Mutations of a helical minibinder against the ribosomal silencing factor RsfS

The starting design was a 66-residue minibinder that laid two helices against the bacterial ribosomal silencing factor RsfS. All structures and binding effects described here were predicted from computer-generated models of the interface, and none was measured.

Target sequence: MKNVKNTLNSKHMLSTISNLLSEHHAINITTIDVKQTTSFTDFMLICEGTSQRHIEALVDELIKSPLITVRNKSQNKCKDDLWMVVDCLDVVVHIMHKDARHHYQLEKLWEPI

Starting design: SREIEEKLRRIIEALGKTLEVKIDEYEEALERDPEEAERMGRLVERIMREMAEIVREKLREMLEEQ

Here is the predicted structure of the unmutated complex.
């Protein structure tokens, strides 16, 4: 019962984040369940922004949303313009330029087996 | 080989970038809350062991492809 309630909460947060990112034109949103791979988080969400400015705007939207808790707000001052990581507790969001996404292949890295 | 080294470097960079989020939170906790800092330190240690296993598995896969 308790574990089921916690799982529903993280999936609800995942849906909220995904909808917000889609609403602001994030591209190719992919979700990976990492509960069996790492203690880091429950889900990794990977998406693309089209430019440094778009990536920063997506981060800002996550931070200012009253529906989303963001733990690493100071990271929005980060110097890596092509890939920003946003810790939303049960969901870690990777917002990447397409070049960074193709280079690092996070999907292949975090997929189980 | 040079190809394997490049792939490993890429993987280690990606894991490190991802881990920075938790390291930053751990450092903040060290300044403010000893109990939270201890919990975050144990979490970071666990995550690092998990990442080391990921690296070992990926290296095994790359060597099997040769």
């Amino acid at each position: 019962m308790k574990n089921v309630k916690n799982t529903l909460n993280s999936k609800h947060m995942l849906s909220t984040i995904s909808n917000l990112l889609s609403e602001h034109h994030a591209i190719n949103i992919t979700t990976i369940d990492v509960k069996q791979t790492t203690s880091f988080t429950d889900f990794m969400l990977i998406c693309e922004g089209t430019s440094q400015r778009h990536i920063e705007a997506l981060v800002d939207e996550l931070i200012k949303s009253p529906l989303i808790t963001v733990r690493n707000k100071s990271q929005n001052k980060c110097k890596d313009d092509l890939w920003m990581v946003v810790d939303c507790l049960d969901v870690v969001v990777h917002i990447m330029h397409k070049d960074a996404r193709h280079h690092y292949q996070l999907e292949k890295l975090w997929e189980p087996i | 080989s040079r190809e394997i080294e490049e792939k490993l470097r890429r993987i280690i960079e990606a894991l490190g970038k991802t881990l920075e989020v938790k390291i930053d939170e751990y450092e903040e906790a060290l300044e403010r809350d000893p109990e939270e800092a201890e919990r975050m330190g144990r979490l970071v240690e666990r995550i690092m062991r998990e990442m080391a296993e990921i690296v070992r598995e990926k290296l095994r896969e790359m060597l099997e492809e040769q």

The binder's first helix ran from the target's His103 and Tyr104, across strand residues Trp83, Val85 and Asp87, to the loop bearing Arg71. The second lay along the target's Thr38 to Phe40 loop and reached Leu109 and Trp110. Each mutant was made from, and compared with, the current lead, which at first was this design.

R10A was predicted to be harmful. The binder's Arg10, in the first helix, had lain against the target's His103 and hydrogen-bonded to its backbone. Alanine touched His103 and Tyr104 but had no side-chain donor, and a new hydrogen bond from binder Glu13 to Tyr104 apparently did not compensate.

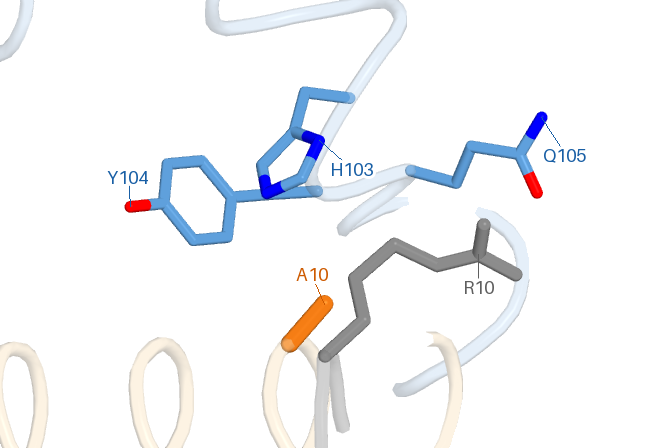
R10A with target His103, Tyr104 and Gln105; in close-ups the old side chain is gray, the new one orange and target residues blue. The close-ups each come from a single predicted structure, whose polar contacts are dashed; the text follows the consensus of the predictions, so the two can differ.

With V21M, predicted affinity was far lower. Val21 of the first helix had nestled against the target's Asn72, Val85 and Asp87. The mutant could not be placed reliably on the target, leaving its contacts unknown, but the longer methionine may have been too much for a space that suited valine.

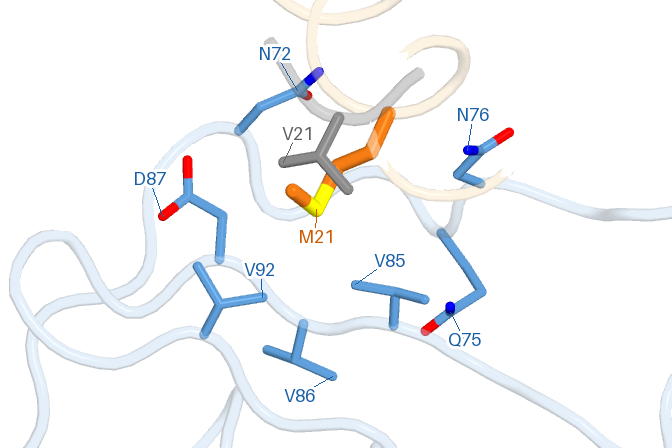
V21M with nearby target residues, including Asn72, Val85 and Asp87.

K17M was also expected to hurt badly. One turn earlier in that helix, Lys17 had rested on the target's Trp83 and Val85 and donated a hydrogen bond to the Trp83 backbone. Methionine offers a similar nonpolar stem without the amino group, which suggests that the polar tip mattered, although no dependable model of this complex emerged.

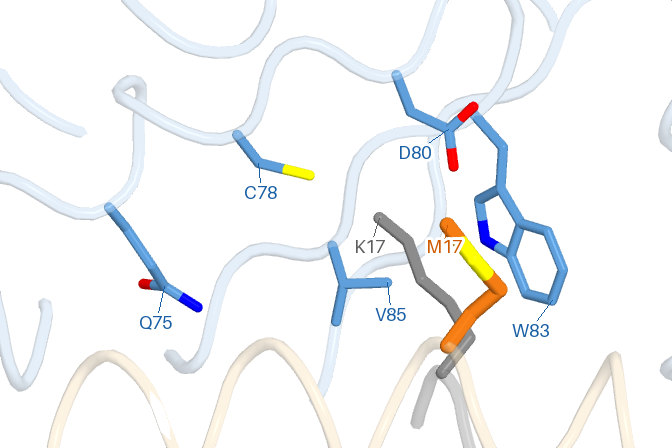
K17M with nearby target residues, including Trp83 and Val85.

V21T was computed to be strongly unfavorable, and its binding mode was likewise uncertain. Threonine is about the size of valine but puts a hydroxyl in place of a methyl group, presumably a poor exchange beside the target's Val85. Taken with V21M, this implied that the position needed both a compact shape and a nonpolar surface.

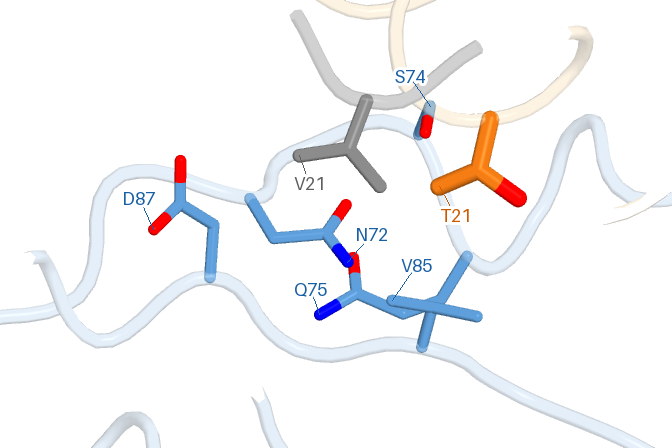
V21T with nearby target residues, including Asn72, Val85 and Asp87.

The double mutant L19I and K22L had much lower predicted affinity. In the first helix, Leu19 had only grazed the target's Phe40, while Lys22 had leaned on that ring and formed a salt bridge with Asp87, close to the like charge of Arg71. The mutant found no reliable placement, and the effects of the two mutations could not be separated.

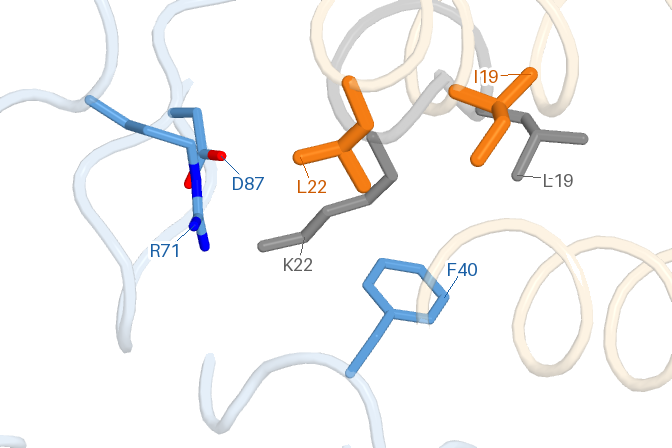
L19I and K22L with target Phe40, Arg71 and Asp87.

I47A improved the modelled interface. Ile47, in the second helix, had pressed against the target's Phe40, which alanine scarcely reached. However, binder Leu19 and Met51 now met the ring, so removing bulk may have let Phe40 settle between the helices. Binder Glu25 gained contact with Asp87 and lost its salt bridge to Arg71. This mutant became the current lead.

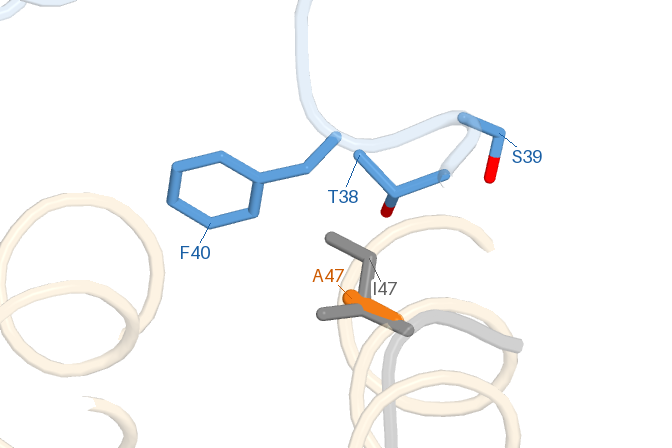
I47A with target Thr38, Ser39 and Phe40.

On that background, R10Q lowered predicted affinity. Glutamine stayed against the target's His103 but lost arginine's hydrogen bond to the backbone and its contact with Tyr104. Although glutamine can donate hydrogen bonds, it may have been too short to make this one.

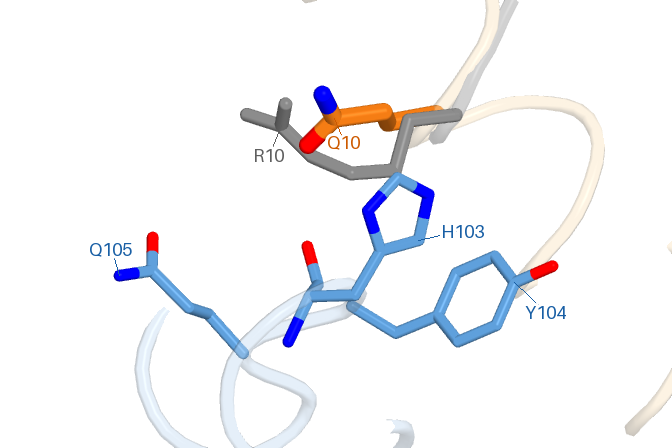
R10Q with target His103, Tyr104 and Gln105.

Combining R10A with K22I was predicted to be very harmful. Ala10 gave up the hydrogen bond and only brushed the target's His103 and Tyr104, while Ile22 kept the Phe40 contact but could not pair with Asp87. Binder Thr18 also parted from His94, and Leu19 from Phe40, though Glu25 regained its bridge to Arg71. R10A had already been unfavorable in the starting design, but the share due to K22I was not isolated.

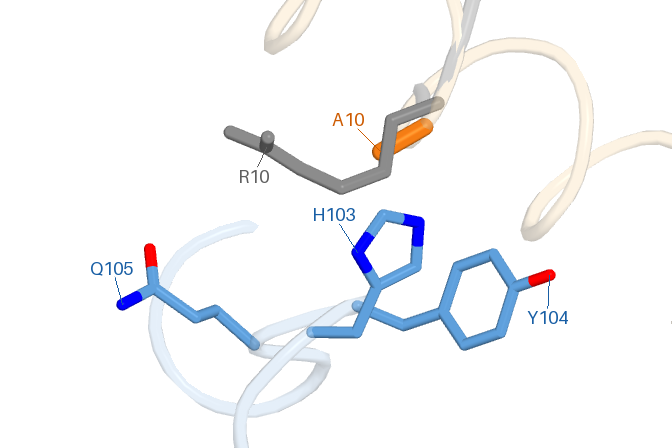
R10A, from the double mutant with K22I, with target His103, Tyr104 and Gln105.

E57R was predicted to be helpful. Glu57, late in the second helix, had made no lasting contact, whereas the longer arginine reached Ile113 at the target's C-terminus. Its positive charge may also have suited the acidic Glu111 in that tail, though no such salt bridge appeared. Binder Val21 shifted toward Lys73 and Ser74 and gained a backbone hydrogen bond to Asn72. The current lead now carried I47A and E57R.

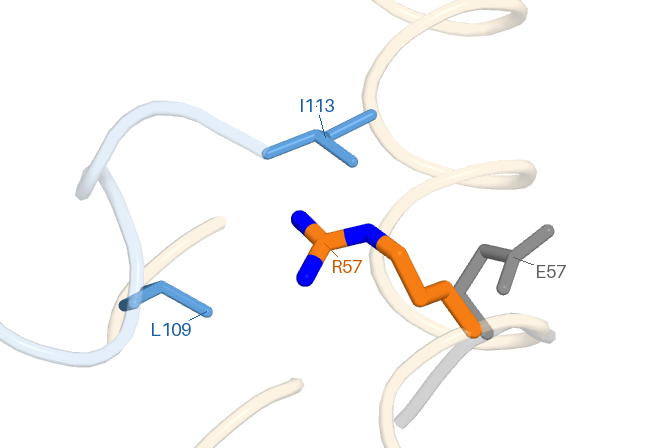
E57R with target Leu109 and Ile113.

The modelled interface deteriorated sharply with T18V and L43R together. Thr18 of the first helix had sat against the target's Phe40 and His94, whereas valine made only glancing contact with His94 and Trp110. In the second helix, Leu43 had lightly touched Phe40, and arginine there brought a positive charge near the target's Arg71. Either change could have been responsible.

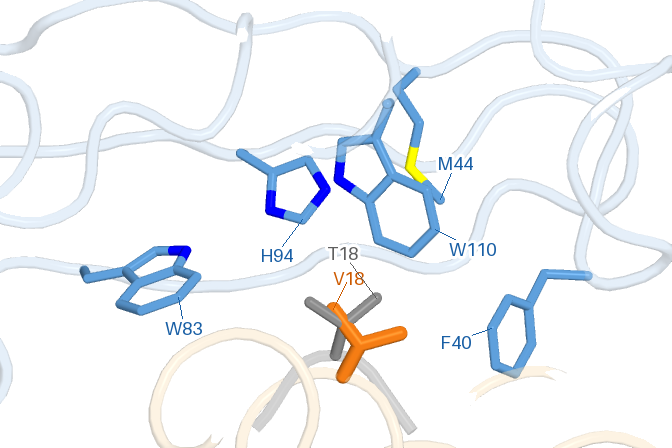
T18V, from the double mutant with L43R, with target residues including Phe40, His94 and Trp110.

R10A alone, now in the current lead, again gave lower predicted affinity. Alanine still touched the target's His103 without bonding to its backbone, and no other contact changed appreciably. This strengthened the inference that arginine's reach and hydrogen bonding were useful here.

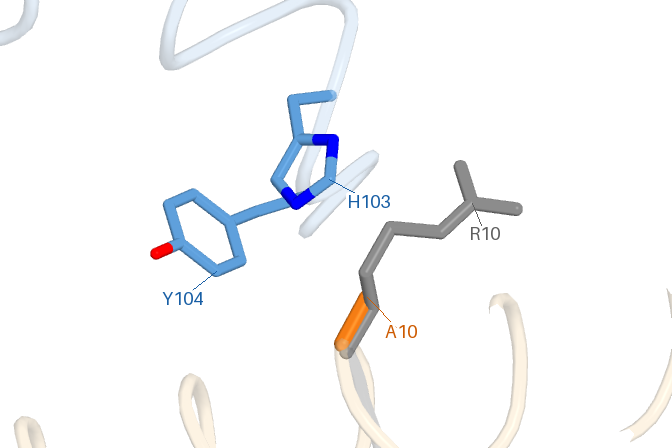
R10A with target His103 and Tyr104.

E31K paired with L43R was expected to hurt considerably. Position 31, in the first helix, had no persistent target contact as either glutamate or lysine, and Arg43 skimmed the target's Phe40 much as leucine had. The contacts did not explain the loss.

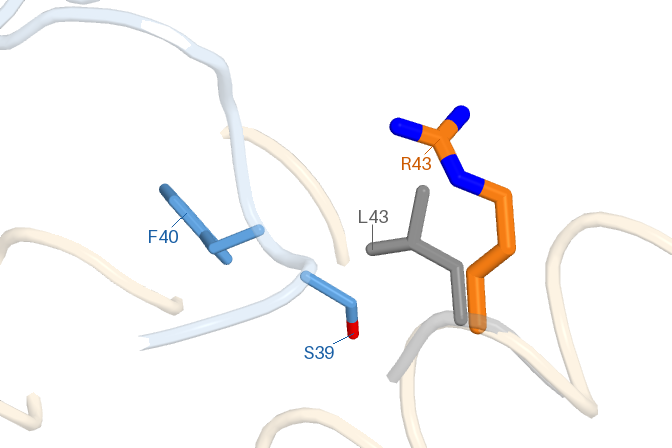
L43R, from the double mutant with E31K, with target Ser39 and Phe40.

L43R by itself was computed to be highly unfavorable, so it could have accounted for the losses in both double mutants that contained it. Arginine gave up leucine's light contact with the target's Phe40 and approached Arg71, while binder Val21 lost its hold on Asn72, Lys73 and Ser74. Repulsion may have contributed, but the two arginines had not been close in the E31K mutant. A broader inference is that a long, charged side chain was ill suited to this nonpolar spot beside Phe40.

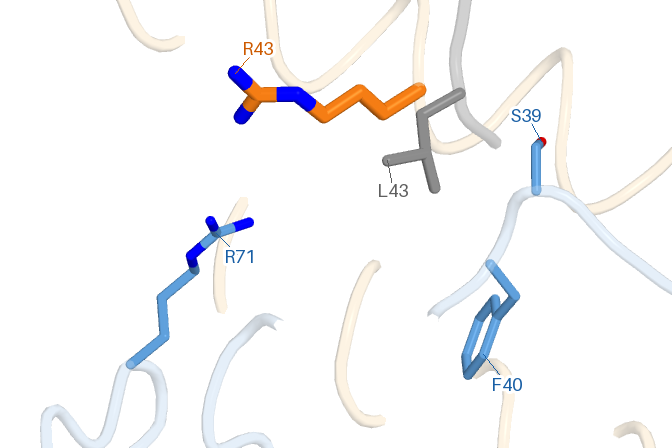
L43R with target Ser39, Phe40 and Arg71.

Predicted affinity fell steeply with L15Y and K17A. Tyr15 retained leucine's contacts with the target's Leu109 and Trp110, but binder Met51 lost Phe40 and Trp110, perhaps displaced by the larger ring. Ala17 touched Asn76 and Trp83 while forfeiting lysine's backbone hydrogen bond, its Val85 contact and the salt bridge it made to Asp81 in the current lead. This agreed with K17M, although L15Y may have added to the damage.

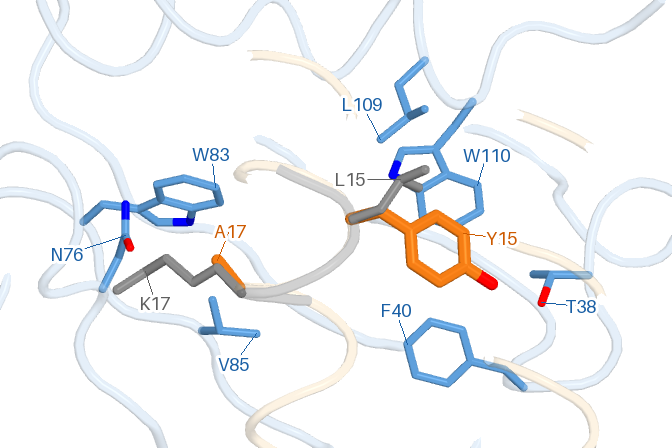
L15Y and K17A with target residues including Trp83, Val85, Leu109 and Trp110.

K7R was predicted to be harmless, with essentially no change. Neither lysine nor arginine at this early position in the first helix held a contact with the target, and the charge was conserved. The current lead stayed as it was.

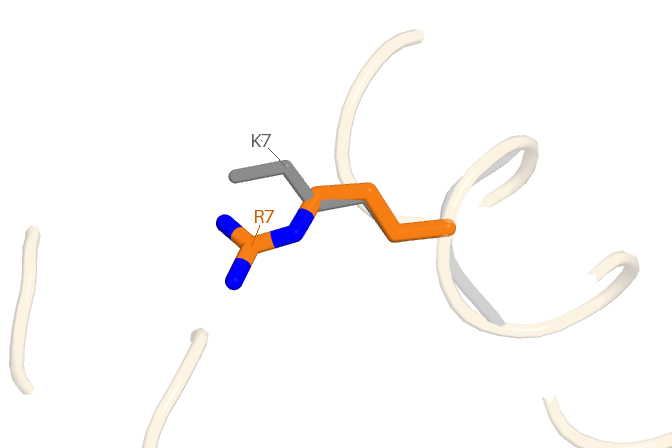
K7R, with no target residue close enough to be drawn.

R10E was computed to be unfavorable. Glutamate remained against the target's His103, but its carboxylate could not donate the hydrogen bond that arginine had. Farther along the helix, binder Lys17 lost its bridge to Asp81 and Val21 its bond to Asn72. As with alanine and glutamine, merely touching His103 seemed insufficient.

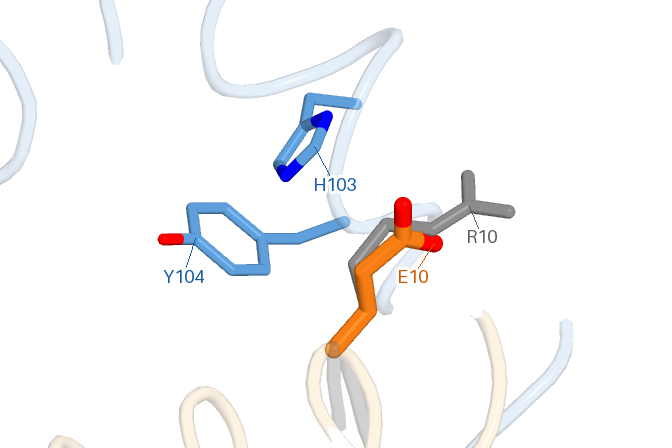
R10E with target His103 and Tyr104.

With K7R and K22L together, predicted affinity was higher, and both were kept. Arg7 again stayed clear of the target. Leu22 gave up lysine's salt bridge with Asp87 but kept a nonpolar contact with Phe40. Binder Glu25 re-formed its bridge to Arg71 and Glu28 hydrogen-bonded to Ser74, while the Lys17 bridge to Asp81 and the contacts of Thr18 with His94 and Leu19 with Phe40 disappeared.

Since K7R alone had been neutral on the same background, K22L was the likely source of the gain, perhaps because leucine suited the aromatic ring and removed a positive charge from the vicinity of Arg71. The earlier loss with K22L could therefore have reflected its partner L19I or the different background, which still had Ile47.

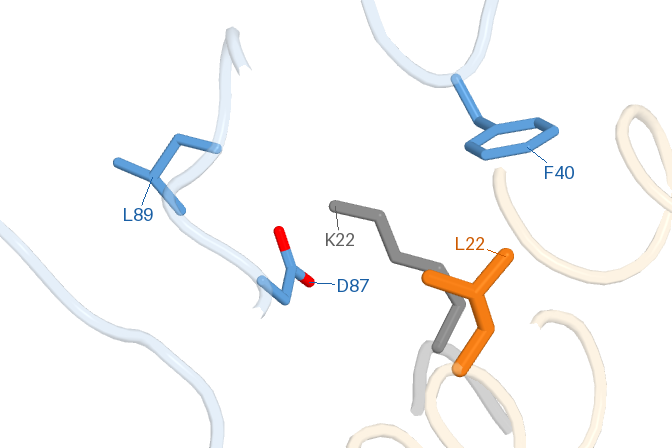
K22L, from the double mutant with K7R, with target Phe40, Asp87 and Leu89.

The best design overall carried K7R, K22L, I47A and E57R. Its predicted affinity was much higher than that of the starting design, and its interface was modelled with confidence.

Final design: SREIEERLRRIIEALGKTLEVLIDEYEEALERDPEEAERMGRLVERAMREMAEIVRRKLREMLEEQ

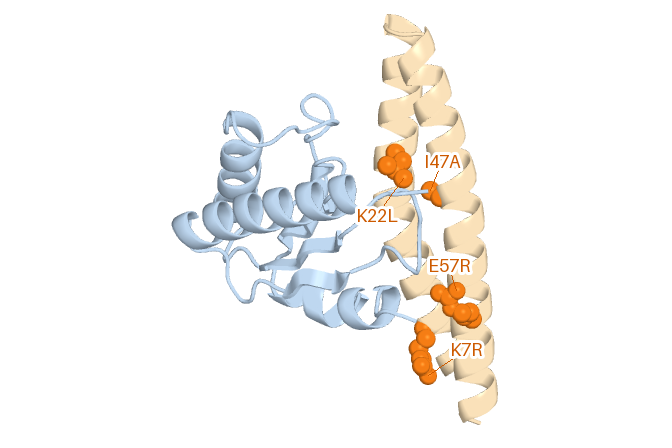
The whole final complex, with the target pale blue, the binder pale orange and side chains that differ from the start as orange spheres.

Overall, the predictions favored a closely fitted, largely nonpolar cradle for the target's Phe40, formed by binder Thr18, Leu22, Leu43, Ala47 and Met51, with a small side chain at position 47. They also favored compact, nonpolar Val21 against Val85, Lys17 bonded to the Trp83 backbone, and Arg57 reaching Ile113. Arginine outperformed every replacement at position 10, although its hydrogen bond to His103 was absent from the final model. Binder Leu15 and Ile54 covered Trp110, Glu50 bonded to Thr38 and Ser39, Glu25 paired with Arg71 and Lys58 with Glu111, but none of these was varied alone. The predictions argued against a longer or more polar residue at position 21, removal of the amino group at 17, shorter side chains at 10, and arginine at 43.